Nanobody mutations against a bacterial family 13 glycoside hydrolase

Target, a bacterial glycoside hydrolase of family 13: MATKAKSTKKTTKKTVKKKTVPSTEFSLHAPNVNEVYLAGNFNNWQPDAKDYRLRKFKDGTWKKVLKLKPGRYEYQFIVDGQWWCDPKNDNRVTNEYCTQNCVIEVK

Starting nanobody, numbered sequentially along the chain: QVQLQESGGGLVQSGGSLRLSCAASRNDIRFLIMGWYRQAPGNQRELVASILSQGMTNYVDSVKGRFTISRDIAENTVYLQMNSLNPEDTAVYYCKGILFEGGRLKSYWGKGTQVTVSS

All structures here are computed, and each change in binding reflects how a structure prediction rates that variant's interface rather than any measurement.

1. G55H/K96R/L105P is predicted to destabilize the starting complex severely. Originally, binder K96 forms a salt bridge with target D48, while binder L105 rests on target Y37, P47 and D48 and hydrogen-bonds to that tyrosine through its backbone. Proline lacks an amide hydrogen and may distort this stretch of CDR3, but the variant cannot be placed reliably and no mutation is isolated.

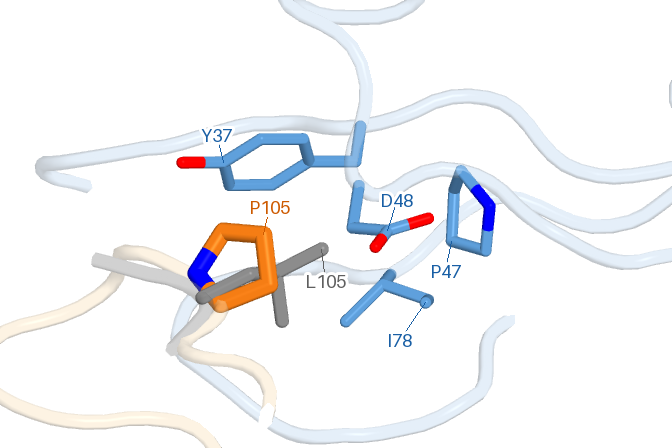
L105P overlaid on the earlier pose, with the old side chain gray, the new one orange, and target Y37, P47, D48 and I78 blue. Only one of the repeated predictions is pictured each time, with dashes for its possible hydrogen bonds; the text counts only contacts that most of the models share.

2. L32W, also made on the starting design, is predicted to be highly damaging. The CDR1 leucine lies against target G81, and with tryptophan no dependable binding mode emerges. The indole may be too large for this spot.

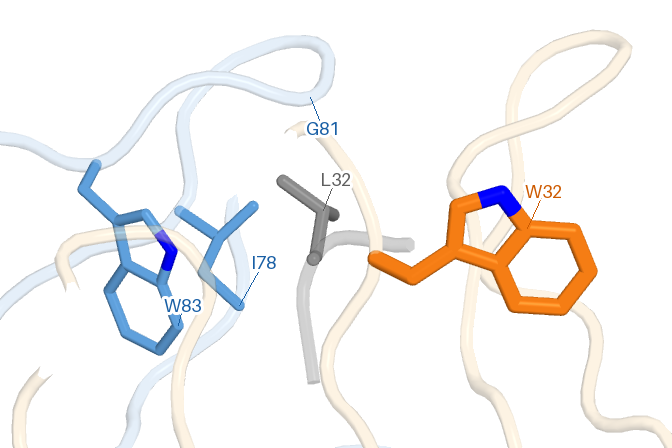
L32W overlaid on the earlier pose, beside target I78, G81 and W83.

3. L52S/M56Y/N58Y in CDR2 is predicted to destabilize the complex greatly. Binder Y56 adds hydrogen bonds to target Q76, N95 and N101, but positions 52 and 58 both leave target W45, and binder Y37 loses its hydrogen bond to target Q46. The new polar contacts apparently do not offset the wider disruption.

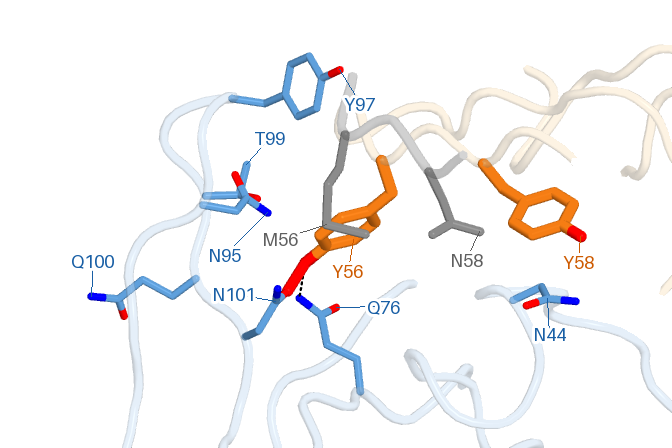
M56Y and N58Y with target N44, Q76, N95 and N101.

4. For I33T/F100Y/G103F, the prediction is heavy damage. Binder Y100 gains a hydrogen bond to target D80, and binder F103 reaches target N34. However, the smaller threonine at 33 keeps target P47 while losing W83, and binder L32 leaves target G81. Poorer nonpolar packing by CDR1 is one possible cause.

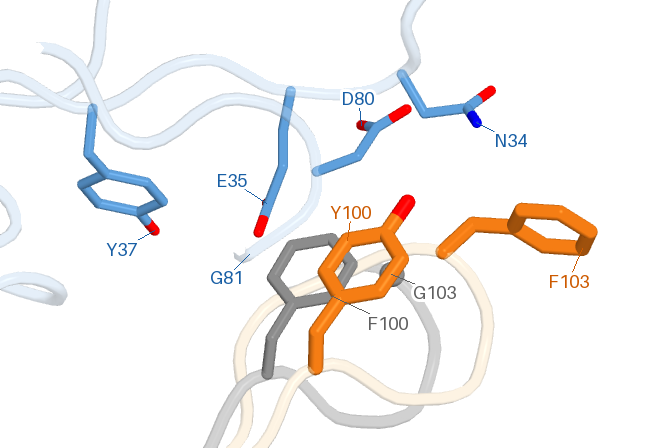
F100Y and G103F near target N34, E35, D80 and G81.

5. L52T/M56F/I98L is predicted to be strongly destabilizing. Binder F56 spreads across target W45, Q76, N95 and N101, and binder L98 adds target P47. Meanwhile, position 52 gives up target W45, and binder I33 and Q54 lose packing and a hydrogen bond, respectively, with target W83. Broader contact in one place does not ensure a better interface.

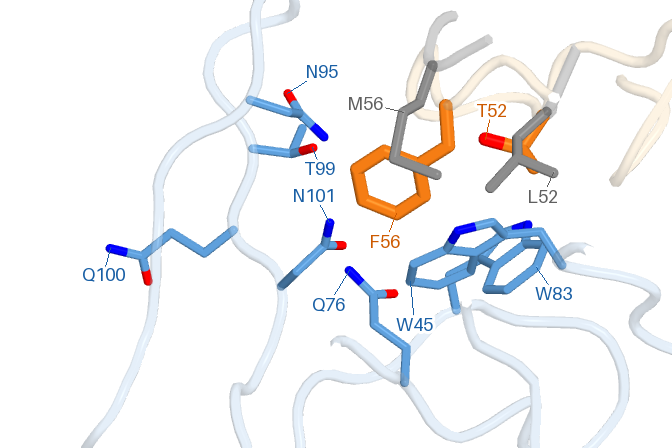
M56F and L52T among target W45, Q76, W83, N95 and N101.

6. I33F is predicted to stabilize the complex and becomes the best design so far. Isoleucine touches target P47 and W83, whereas phenylalanine lies on target Q46 and P47. Neighboring binder L32 now meets target P47 and W83, with a backbone hydrogen bond to the latter. Aromatic rings pair well with proline, and this reseating of CDR1 seems to outweigh CDR2's lost hydrogen bonds to target W83 and binder L52's lost contact with target W45.

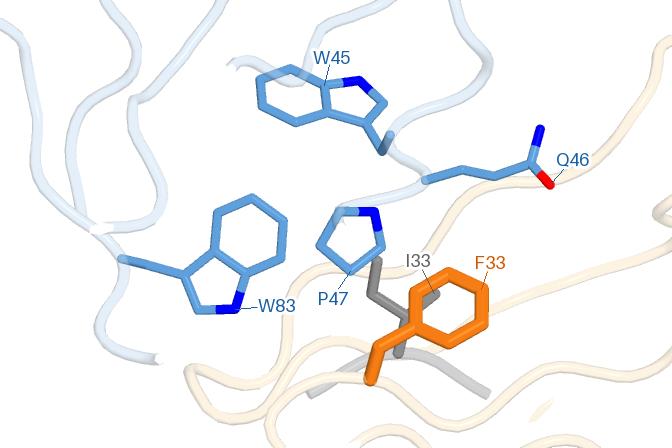
I33F with target W45, Q46, P47 and W83.

7. Adding K96Q/I98M/F100Y to the I33F design is predicted to be very damaging. Binder M98 preserves contact with target P47 and D48, and binder Y100 hydrogen-bonds to target D80. At 96, however, the salt bridge to target D48 becomes a hydrogen bond from a neutral side chain. The missing charge may matter, as may binder L32's retreat from target P47 and W83.

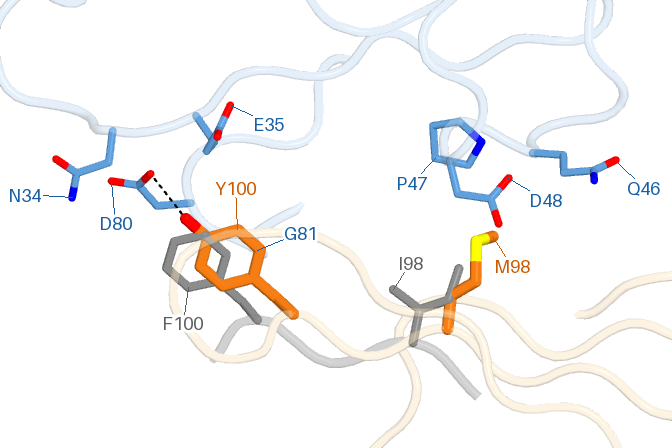
F100Y and I98M alongside target E35, P47, D48, D80 and G81.

8. S50Q/N58L/F100M is predicted to destabilize the complex sharply. Binder Q50 hydrogen-bonds to target Q46 and the N44 backbone, while leucine at 58 forfeits asparagine's bond to that backbone. Binder L47 comes away from target N44 and Q46, perhaps displaced by the long glutamine. Methionine at 100 still covers target D80 and G81, though without an aromatic face.

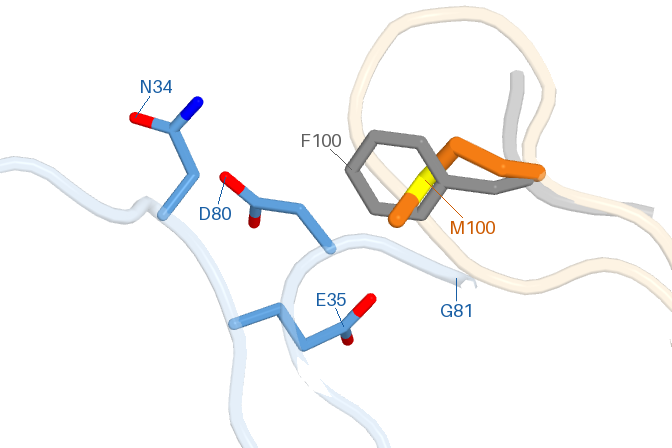
F100M near target N34, E35, D80 and G81.

9. Severe destabilization is predicted for L32R/M56F/G103P. The design puts a charge where binder L32 nestles against target P47, G81 and W83, and replaces the methionine lying on target W45, N95 and Y97. Burying arginine could be costly, but the modelled placement is too uncertain to show a cause.

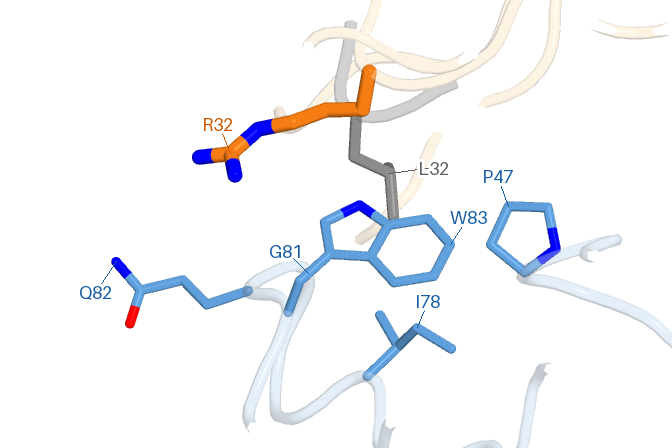
L32R with target P47, I78, G81 and W83.

10. G103A is predicted to be damaging. The glycine only grazes target N34 and E35, and alanine adds no firm contact. Elsewhere, binder L32 and F33 both lose target P47. Glycine may permit a CDR3 backbone shape that helps seat the rest of the nanobody.

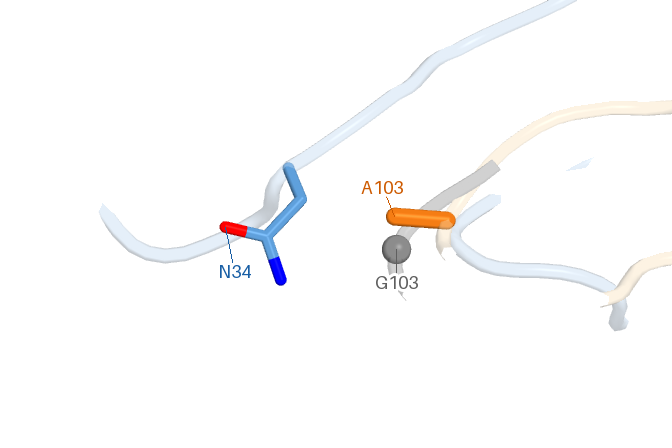
G103A next to target N34.

11. S53M is predicted to be tolerated, with essentially no change, so I33F alone remains the best design so far. Serine and methionine each merely brush target W83, suggesting that this side chain contributes little. Binder L52 regains target W45 without evident benefit.

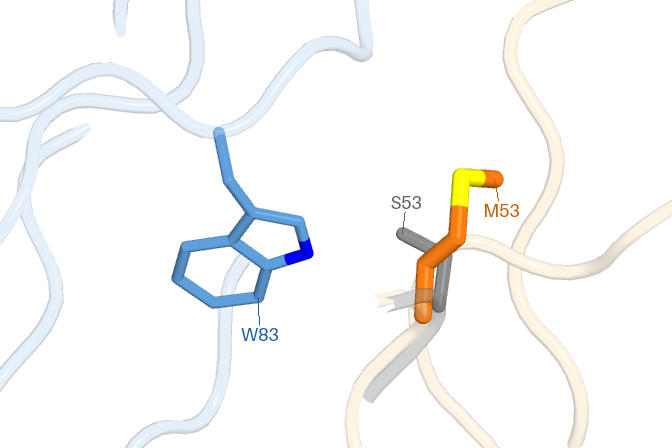
S53M beside target W83.

12. F33Y/S50N/S53V is predicted to be advantageous and is carried forward as the best design so far. Binder Y33 keeps the ring's contacts with target Q46 and P47. Asparagine at 50 hydrogen-bonds to the target N44 backbone, which serine scarcely reaches, and binder L52 returns to target W45. Binder V53 stays at the fringe of target W83. The new hydrogen bond is a plausible contributor, though its effect is not isolated.

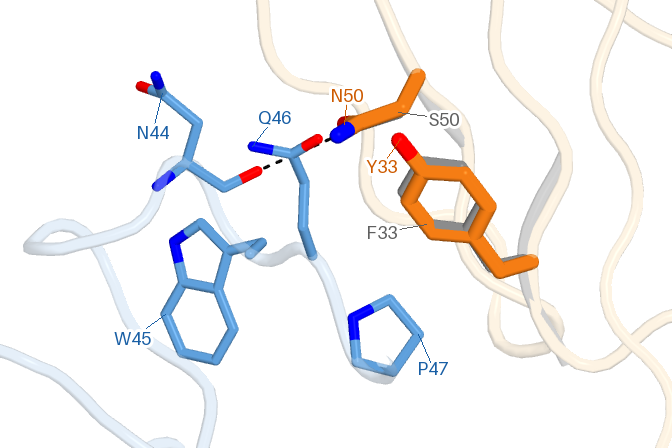
F33Y and S50N with target N44, W45, Q46 and P47.

13. Y33R/L52N/R104W is predicted to do major damage, leaving no trustworthy model of the complex. It removes the binder ring on target Q46 and P47 and the leucine on target W45 and W83. Polar replacements probably suit these surfaces poorly, although tryptophan at 104, where arginine only skims target E35, could also contribute.

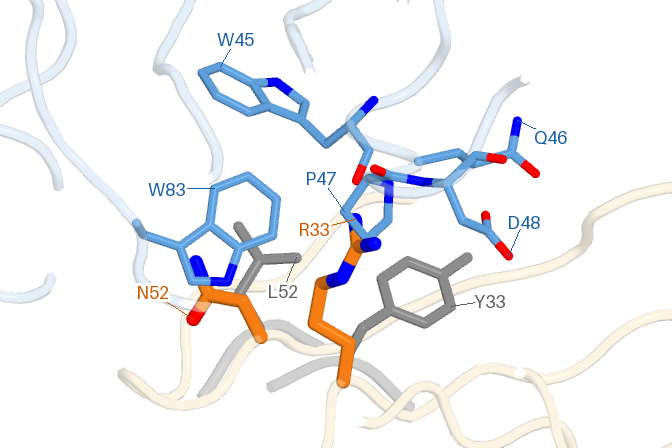
Y33R and L52N overlaid on the earlier pose, with target W45, Q46, P47 and W83.

14. With N50S/Q54K/S107T, the complex is predicted to be much less stable. Binder T107 gains a hydrogen bond to target D48, but position 50 loses its bond to target N44. Lysine at 54 keeps target T99 while dropping W83, and binder L52 leaves target W45. This fits a useful role for binder N50 without proving it.

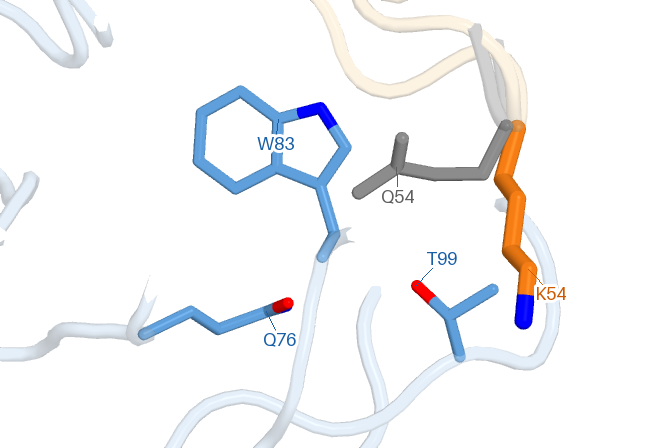
Q54K near target Q76, W83 and T99.

15. L32W, now on the background of design 12, is predicted to destabilize the complex. Leucine fits against target P47, G81 and W83, but tryptophan holds no consistent contact. Binder Y33 also loses target Q46. Together with design 2, this suggests that the site accommodates leucine better than a bulky indole.

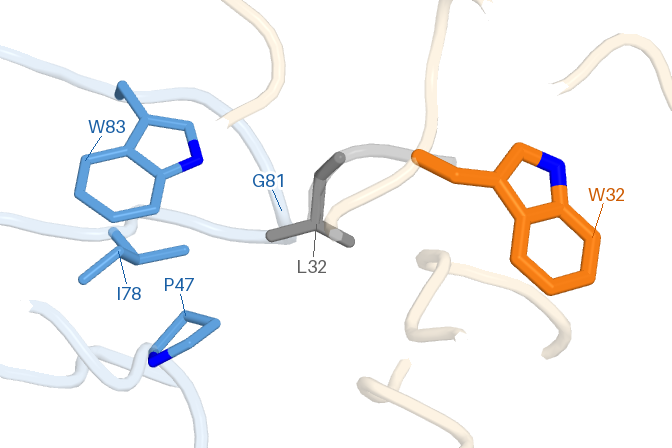
L32W with target P47, I78, G81 and W83.

16. N50L/L52R/K96R is predicted to be severely damaging. Binder R96 retains the salt bridge to target D48, but leucine at 50 cannot make asparagine's hydrogen bond to target N44. Arginine at 52 keeps target W83 and loses W45, while binder L32 detaches from target P47 and W83. The reversed polarities at 50 and 52 may be a poor match.

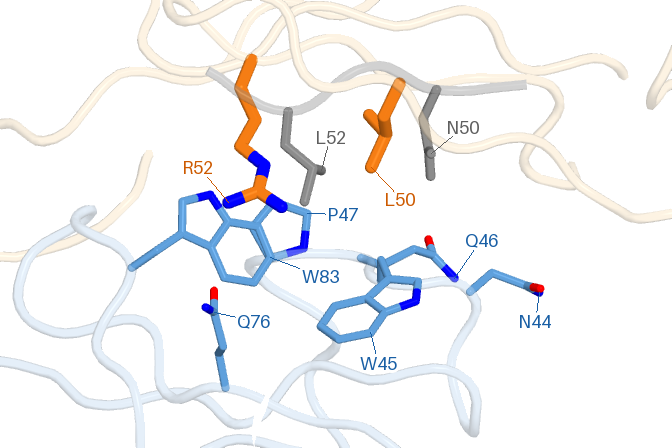
L52R and N50L among target N44, W45, Q46 and W83.

17. F100R alone is predicted to destabilize the complex greatly. Phenylalanine lies on target D80 and G81, whereas arginine hydrogen-bonds to the target D80 backbone and touches G81 and Q82, forming no salt bridge. Binder L32 loses target P47 and G81. Despite the nearby acids, this site seems to prefer a flat, nonpolar partner.

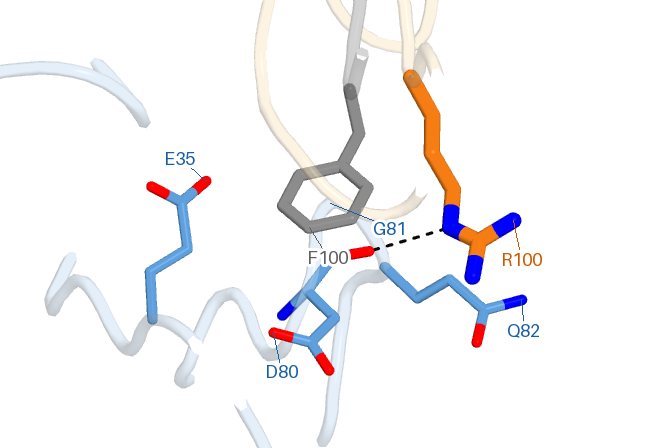
F100R near target E35, D80, G81 and Q82.

18. R104K is predicted to be neutral and is not retained. Both side chains make only glancing contact with target E35, so exchanging one positive residue for another probably alters little.

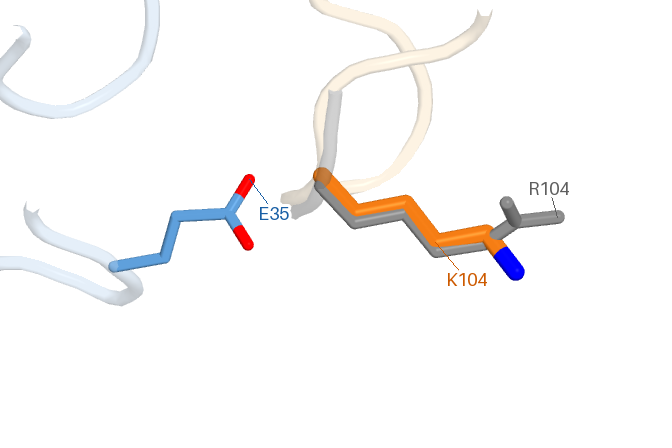
R104K beside target E35.

The best design overall is design 12, which carries I33Y/S50N/S53V relative to the start and is predicted to form a much more stable complex: QVQLQESGGGLVQSGGSLRLSCAASRNDIRFLYMGWYRQAPGNQRELVANILVQGMTNYVDSVKGRFTISRDIAENTVYLQMNSLNPEDTAVYYCKGILFEGGRLKSYWGKGTQVTVSS

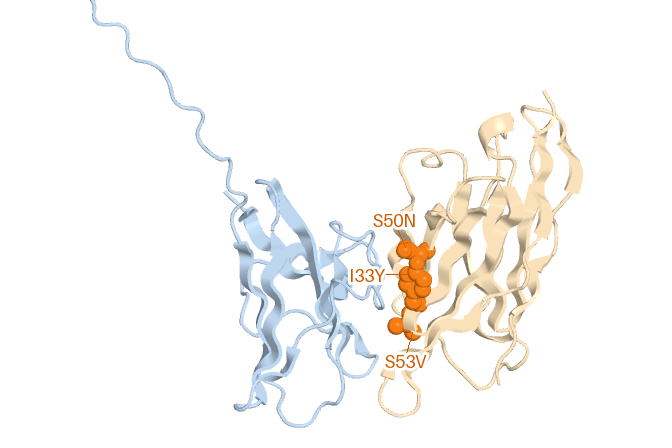
The final complex, with the target pale blue, the binder pale orange and side chains that differ from the start as orange spheres.

The predictions favor a binder that covers the target's N44–D48 loop and the patch formed by D80, G81 and W83. Single mutations give the clearest guidance: leucine at binder 32, an aromatic ring at 33 over target Q46 and P47, phenylalanine rather than arginine at 100, and glycine at 103.

Contacts and combined mutations suggest keeping binder N50 for its bond to the target N44 backbone, L52 for the two target tryptophans, M56 for target W45, and K96 opposite target D48. Binder Y37, L47, Q54, I98 and L105 supply further contacts, while positions 53 and 104 appear more permissive.

The predictions disfavor tryptophan at 32, a positive charge at 100 and, less certainly, polar residues at 52. They also weigh against adding hydrogen bonds at the expense of existing nonpolar packing.